Antibody variants against an HS6-type ribosomal protein

The target is ribosomal protein HS6-type (S12/L30/L7a) from Eubacteriales, possibly a single domain of it: MLDDLKHCKKAVGVKQSTKAVENGVASNVIIARDCEQRVVRGIIELCEANAIPVTYVDSMKQLGKACGIDVDAAVACILK

The starting binder is an antibody Fv with these heavy and light chains: VH: QVQLVQSGAEVKKPGASVKVSCKASGYTFTTRIINWVRQAPGQGLEWMGWILPASGTTNYAQKVQGRVTMTADTSTSTAYMDLRSLRSDDTAVYYCARAQISEGQGGLAVWGQGTTVTVSS VL: DIVMTQTPLSLSVTPGQPASISCKSSQSLLHPDGTNRLYWYLQKPGQPPQLLIYKASNRFSGVPDRFSGSGSGTDFTLKISRVEAEDVGIYYCMQTMSPSRTFGQGTKVEIK

Structure prediction before any mutation:
């Protein structure tokens, strides 16, 4: 999963990932375990309601690095 | 208030097709999946699939794969379930259902009233 | 598909007595967010199903407190502490762990 992020189409961030799930263009959502629950509660519930798989990684630093950006990321998604 | 209102009862012969409608109101139609669930007489609930209206993306149960098409018309906030090559064991009540945004999480909190489809020769 | 198995399939209860329904899944329903993706429904005679319990143990709005859900992973239980006449119907469990939702076979609850 994380190795796939480097080489696939992706959206990074809660807002972009939420839009991707709502528009039906997300295949998977990835969430960092160390982010505050209130930041991700909405997209977790949306993913369940819309049947989108959710994967967790240990930290926002790990997710940011896997996405190829210089900043931490709480959420990312793989685009279809 | 979120409501799902379905089309009326249908009587069909084996080999025909049926198209059931589900009109939604009281929420943003396009961004949430609508599930279809059927129930044969005296039997349990059988999930048939869902559609995400915004994209037309669908996921079908294997048992009906190849015979079902789910569509949505966003201009009328209406979902459709089209079942082809009907057999007598397709006789059932067909429901549309979805999760509620505010409570119940992924649970199917909102159900249509059901559409009875009878397939007989 | 995740298979959901309910026991018993039929239950006859004297009014005021407890009832217990088991639901077992072929795969764990415990999501990494710490919640169990398991739901309970009641279908009263002649009606569409109605949501009773969400995420294994949370009562949906308007559901009496005599209903409770418990369990985790693959084993779940719905309990009715004192069965009333209005509780008659068929109870179903459902999972949302998979994009392809599945229901248990149903448990018919009747009054003696």
């Amino acid at each position: 999963m994380l190795d796939d992020l480097k080489h696939c189409k992706k959206a990074v961030g809660v807002k972009q990932s939420t839009k991707a799930v709502e528009n039906g263009v997300a295949s998977n959502v990835i969430i960092a375990r160390d982010c505050e629950q209130r930041v991700v509660r909405g997209i977790i519930e949306l993913c369940e309601a819309n049947a989108i798989p959710v994967t967790y990684v240990d930290s926002m630093k790990q997710l940011g690095k896997a996405c190829g950006i210089d900043v931490d990321a709480a959420v990312a998604c793989i685009l279809k | 208030q979120v409501q799902l209102v379905q089309s009326g009862a249908e009587v069909k012969k084996p080999g025909a097709s049926v198209k059931v409608s589900c009109k939604a109101s009281g929420y943003t139609f396009t961004t949430r999946i609508i599930n279809w669930v059927r129930q044969a007489p005296g039997q349990g609930l059988e999930w048939m699939g869902w559609i995400l209206p915004a994209s037309g993306t669908t996921n079908y149960a294997q048992k009906v794969q190849g015979r079902v098409t789910m569509t949505a018309d966003t201009s009328t906030s209406t979902a459709y379930m089209d079942l082809r090559s009907l057999r007598s064991d397709d006789t059932a009540v067909y429901y549309c259902a979805r999760a509620q945004i505010s409570e119940g999480q992924g649970g199917l909190a909102v159900w249509g009233q059901g559409t009875t489809v009878t397939v007989s020769s | 598909d995740i298979v959901m198995t309910q026991t018993p399939l039929s239950l006859s209860v004297t009014p005021g007595q407890p009832a217990s329904i088991s639901c077992k899944s072929s795969q764990s329903l415990l999501h990494p967010d710490g919640t169990n993706r398991l739901y309970w429904y009641l279908q009263k005679p002649g009606q569409p199903p109605q949501l009773l319990i969400y995420k294994a143990s949370n009562r949906f709005s308007g559901v009496p407190d005599r209903f409770s859900g418990s369990g985790s992973g693959t084993d779940f239980t719905l309990k009715i502490s004192r069965v009333e006449a209005e509780d008659v119907g068929i109870y179903y469990c459902m999972q949302t762990m998979s994009p392809s939702r599945t229901f248990g076979q149903g448990t018919k609850v009747e009054i003696k």

The site centres on a target helix carrying Ile44, Glu45, Leu46, Glu48, Ala49 and Asn50. The heavy chain covers Ala49 and Asn50 and reaches the target's Glu22 to Gly24. The light chain surrounds target Glu48 and extends to Ile44 and the strand residue Tyr56. Numbering runs sequentially along each chain and follows no antibody scheme. All structures and binding outcomes here are computed, and none comes from an experiment.

Q: What does isoleucine in place of heavy Leu52, in CDR-H2, do?

A: The variant is predicted to bind far more weakly than the start. Leucine only brushes target Val21 to Gly24 and Asn50, yet with isoleucine no reliable complex is modelled. Branching next to the backbone may fit poorly here, though such faint contacts do not establish a cause. Leucine stays.

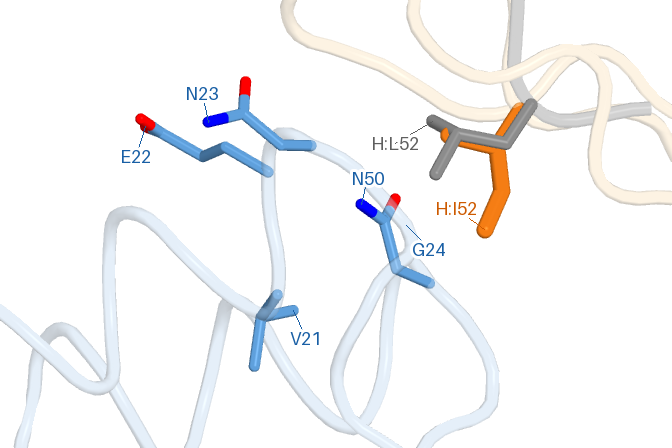
Isoleucine (orange) in place of heavy Leu52 (gray), overlaid on the earlier pose, with target Val21 to Gly24 and Asn50 in blue. In every panel, a dashed line is a polar contact in that particular model; a bond that most other predictions lack is treated as absent in the text.

Q: How does threonine in place of heavy Ile33, in CDR-H1, fare?

A: Predicted binding is greatly reduced, so isoleucine stays. It rests against target Ala49 and Asn50, with a backbone hydrogen bond to the latter. The variant cannot be placed with confidence, perhaps because the smaller, more polar threonine supplies too little packing.

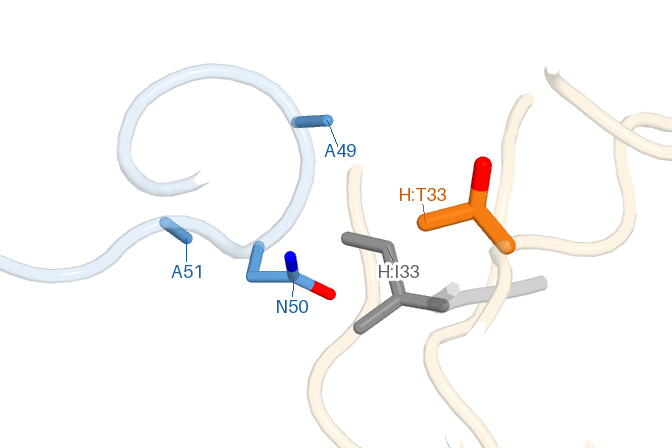
Threonine in place of heavy Ile33, with target Ala49, Asn50 and Ala51.

Q: What about phenylalanine in place of light Tyr39, in CDR-L1?

A: This is a far poorer predicted binder and is set aside. Tyrosine hydrogen-bonds to target Glu48 and lies against it. Phenylalanine keeps the ring but gives no dependable binding arrangement, which suggests that the hydroxyl matters.

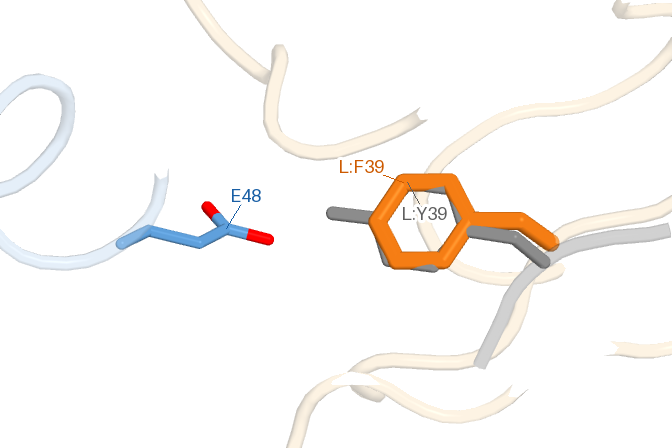
Phenylalanine in place of light Tyr39, with target Glu48.

Q: What follows from aspartate in place of heavy Thr57, in CDR-H2?

A: Predicted binding is about unchanged. Threonine grazes target Gly24 and Lys80, while aspartate forms a salt bridge with Lys80. The attraction may only repay the cost of drawing the charges out of water. Threonine is kept.

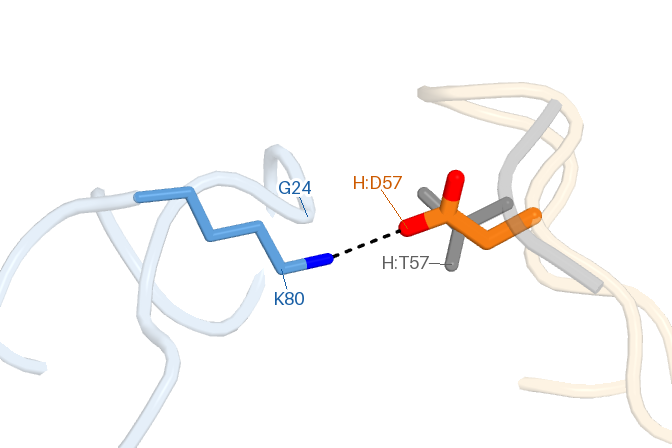
Aspartate in place of heavy Thr57, with target Gly24 and Lys80.

Q: And alanine in place of light Pro99, in CDR-L3?

A: The variant is predicted to bind about as well as the start and is not kept. Either residue just skims target Ala51, so little seems to depend on the proline ring.

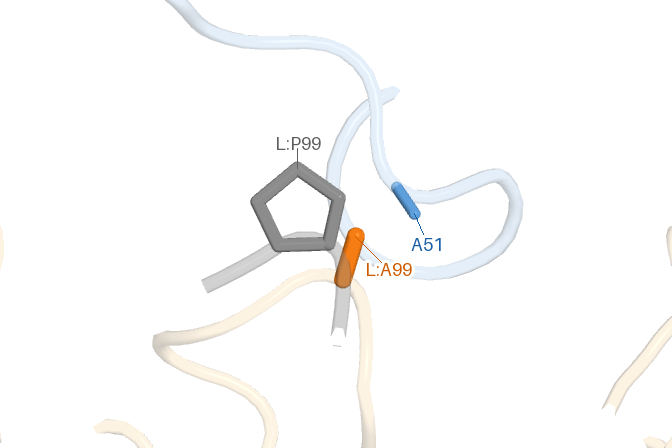
Alanine in place of light Pro99, with target Ala51.

Q: What does methionine in place of light Asp33, in CDR-L1, do?

A: It leaves predicted binding much the same. Aspartate lies against target Ile44; methionine also reaches Tyr56 and makes a backbone hydrogen bond to Gln37. Light His31 engages target Tyr56 and heavy Thr57 bonds to target Lys80, but heavy Arg32 loses its salt bridge to target Glu22. These changes may cancel, and the start remains the best design so far.

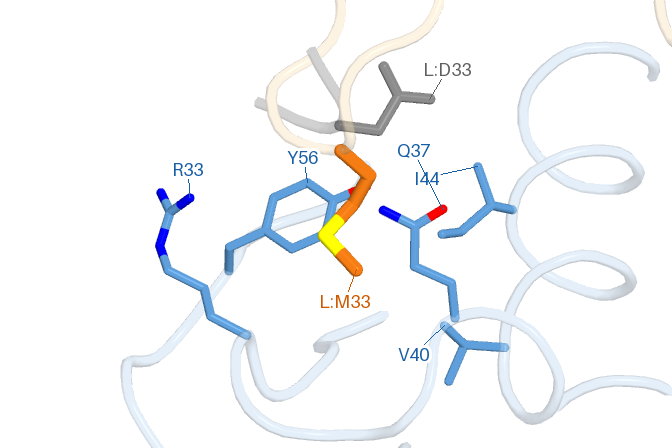
Methionine in place of light Asp33, with target residues including Gln37, Ile44 and Tyr56.

Q: How does isoleucine in place of heavy Gly106, in CDR-H3, fare?

A: Predicted binding is improved. Glycine hardly meets target Glu48, whereas isoleucine packs against Glu45 and Glu48, plausibly covering the nonpolar stems of these glutamates. Heavy Ala99 and Ile101 also settle onto target Ala49 and Glu45, respectively. Heavy Gln105 leaves Glu45, and heavy Arg32 loses its bridge to target Glu22. This becomes the best design so far.

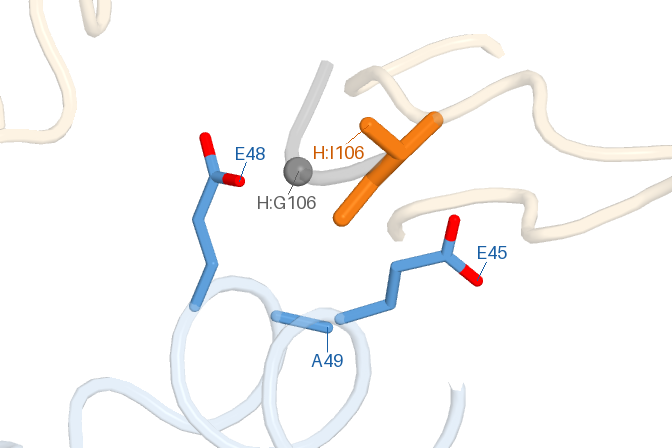
Isoleucine in place of heavy Gly106, the old binder overlaid on the new pose, with target Glu45, Glu48 and Ala49.

Q: What happens with glutamine in place of heavy Leu52?

A: The variant is predicted to bind more tightly, and the replacement is carried forward. Where leucine makes glancing contact, glutamine rests on target Gly24 and hydrogen-bonds to Asn50. Its flexible, polar side chain may suit this polar patch better than leucine or isoleucine. Elsewhere, heavy Ile33 shifts its backbone bond from target Asn50 to Ala49, heavy Thr57 bonds to target Lys80, and heavy Ile101 takes over from heavy Arg32 against target Leu46.

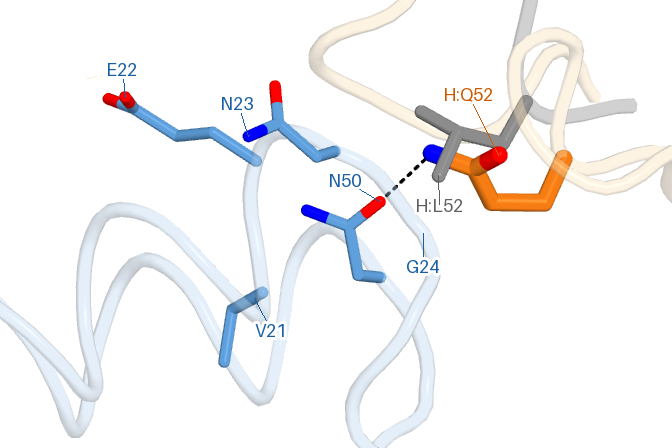
Glutamine in place of heavy Leu52, with target Val21 to Gly24 and Asn50.

Q: What about glutamate in place of heavy Thr57?

A: Predicted binding is essentially unchanged, so threonine stays. Its hydrogen bond to target Lys80 becomes a salt bridge. As with aspartate, pairing a charge with this lysine appears to add little.

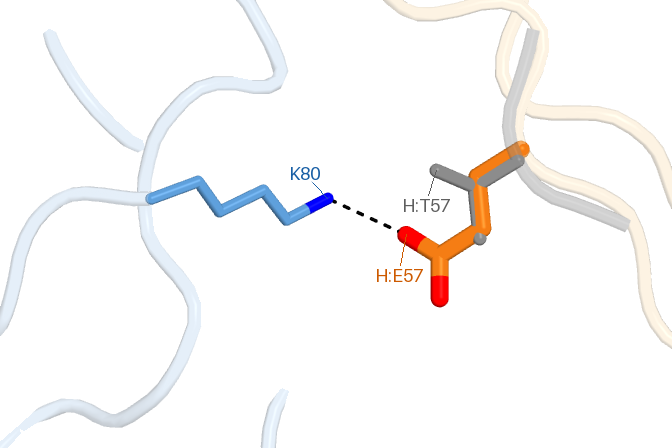
Glutamate in place of heavy Thr57, with target Lys80.

Q: What follows from asparagine in place of light Lys55, in CDR-L2?

A: Predicted binding is reduced. Lysine forms a salt bridge with target Glu48, while the shorter, neutral asparagine holds no lasting contact. Light Arg101 gains packing against target Ala51, apparently too little to offset the lost charge pair. Lysine is retained.

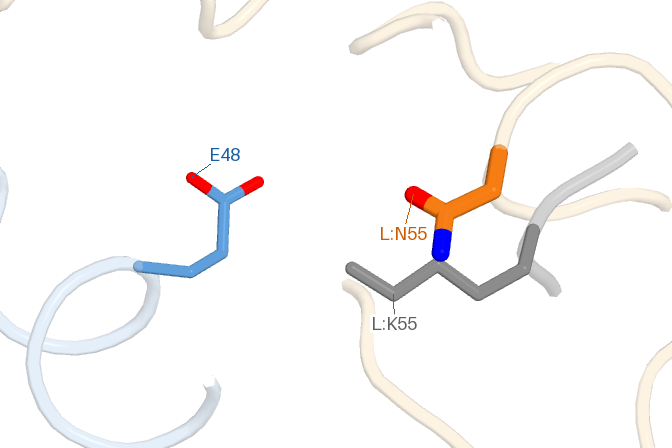
Asparagine in place of light Lys55, with target Glu48.

Q: How do proline in place of heavy Gly104, in CDR-H3, and histidine in place of light Tyr39 fare together?

A: They make a far poorer predicted binder, and neither is kept. Glycine sits lightly by target Glu45 and tyrosine hydrogen-bonds to Glu48; the variant has no trustworthy modelled position. Proline might distort the loop, or histidine fall short of Glu48, but their effects cannot be separated.

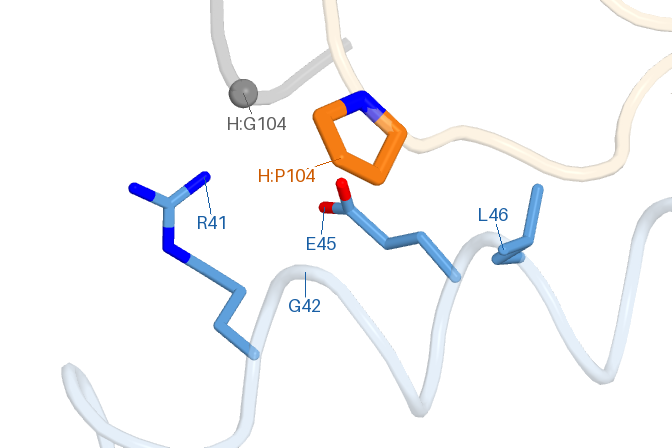
Proline in place of heavy Gly104, overlaid on the earlier pose, with target Arg41, Gly42, Glu45 and Leu46.

Q: What does leucine in place of light Arg101, in CDR-L3, do?

A: The variant is predicted to bind much more weakly. Arginine hydrogen-bonds to the backbone of target Glu48. Leucine's side chain cannot, which may be why no convincing complex emerges. Arginine stays.

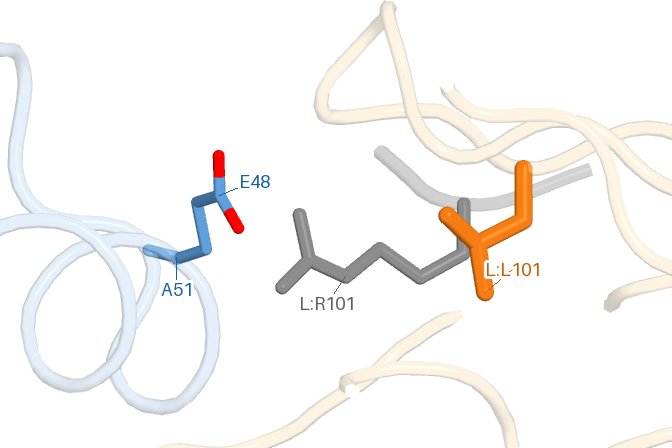
Leucine in place of light Arg101, with target Glu48 and Ala51.

Q: And arginine in place of heavy Glu103, in CDR-H3?

A: Predicted binding stays about level, and the variant is not adopted. Neither residue touches the target consistently, which probably explains why the charge reversal is tolerated. Light Tyr39 and Arg101 gain packing on target Glu48 and Ala51, respectively, while heavy Ile33 loses its backbone bond to target Ala49.

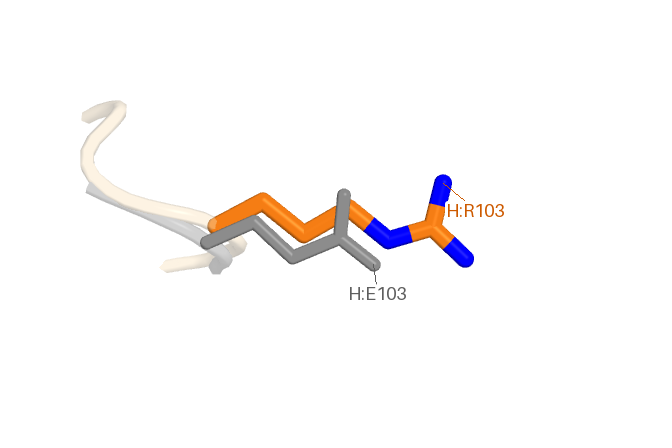
Arginine in place of heavy Glu103, with no target residue near enough to draw.

Q: What happens with lysine in place of heavy Arg32, in CDR-H1?

A: Predicted binding falls sharply, so arginine is retained. In the best design so far it leans on target Ala49. Lysine preserves the charge, yet the model finds no assured fit. That modest contact does not explain so large a loss.

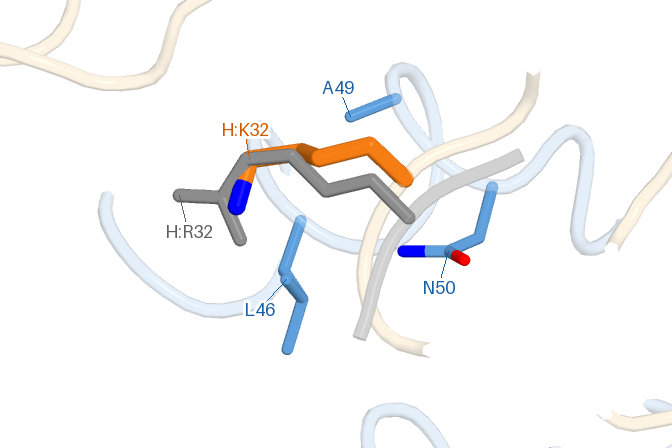
Lysine in place of heavy Arg32, with target Leu46, Ala49 and Asn50.

Q: How do arginine in place of heavy Glu103 and phenylalanine in place of light His31, in CDR-L1, fare together?

A: The pair gives a better predicted binder, and both are carried forward. Histidine only grazes target Val54 and Tyr56, whereas phenylalanine packs against both and Ile44, a patch suited to a nonpolar ring. The arginine still holds no steady contact and changes little alone, so phenylalanine is the likelier cause. Heavy Ile33 returns its backbone bond from target Ala49 to Asn50, heavy Gln52 loses its bond to Asn50, and heavy Ile101 reaches Ala49.

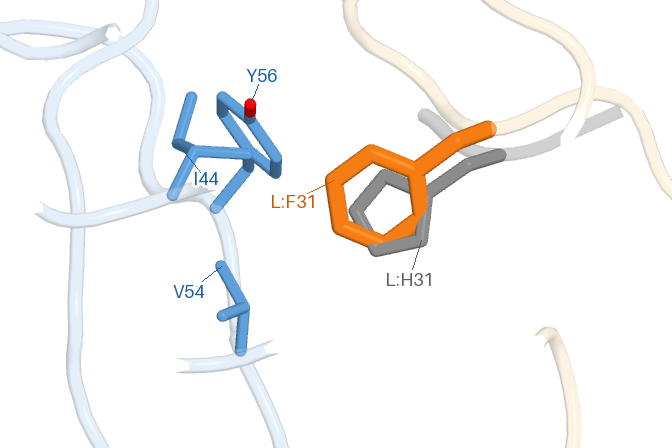
Phenylalanine in place of light His31, with target Ile44, Val54 and Tyr56.

Q: What about asparagine in place of light Arg37, in CDR-L1?

A: This variant is predicted to bind more weakly and is dropped. Arginine lies along target Glu48 and forms a salt bridge with it, while asparagine scarcely reaches it. Among other shifts, light Asp33 leaves target Ile44 and heavy Gln52 regains its bond to target Asn50. As at light Lys55, losing a positive partner for Glu48 is the probable cost.

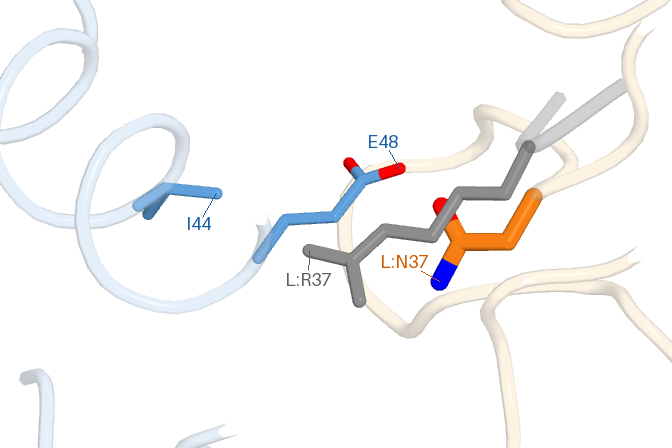
Asparagine in place of light Arg37, with target Ile44 and Glu48.

Q: What does threonine in place of heavy Ser55, in CDR-H2, do?

A: Predicted binding is about the same, and serine stays. Serine brushes target Gly24 and Lys80; threonine, with its extra methyl group, sits against Gly24 to no evident benefit.

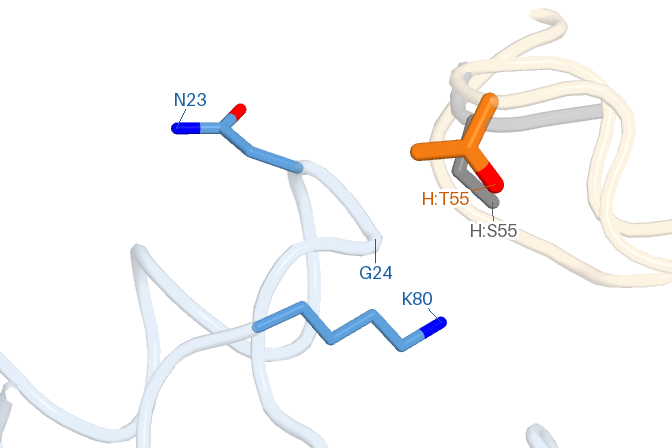
Threonine in place of heavy Ser55, with target Asn23, Gly24 and Lys80.

The best design overall carries heavy Gln52, Arg103 and Ile106 and light Phe31, and is predicted to bind far more tightly than the start: VH: QVQLVQSGAEVKKPGASVKVSCKASGYTFTTRIINWVRQAPGQGLEWMGWIQPASGTTNYAQKVQGRVTMTADTSTSTAYMDLRSLRSDDTAVYYCARAQISRGQIGLAVWGQGTTVTVSS VL: DIVMTQTPLSLSVTPGQPASISCKSSQSLLFPDGTNRLYWYLQKPGQPPQLLIYKASNRFSGVPDRFSGSGSGTDFTLKISRVEAEDVGIYYCMQTMSPSRTFGQGTKVEIK

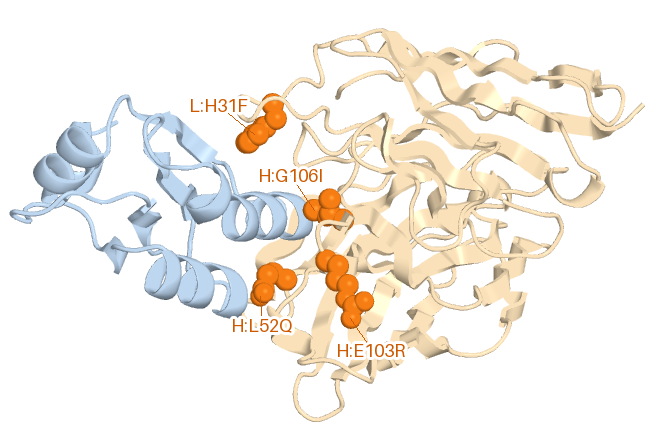
The final complex, with the target pale blue, the binder pale orange and side chains that differ from the start as orange spheres.

The predictions favor surrounding target Glu48 with positive charges and hydrogen-bond donors. Light Arg37 and Lys55 supply salt bridges, light Tyr39 and Thr96 supply hydrogen bonds, and light Arg101 holds its backbone. They also favor nonpolar packing nearby: heavy Ile33 on target Ala49 and Asn50, heavy Ile101 and Ile106 along the helix, and light Phe31 on target Ile44, Val54 and Tyr56. Beside target Gly24, they prefer a flexible, polar glutamine at heavy position 52.

They argue against removing Glu48's polar partners, and against even similar-looking replacements such as lysine at heavy 32, threonine at heavy 33 or isoleucine at heavy 52. Salt bridges to target Lys80 and small changes at the rim of the site bring no clear predicted gain.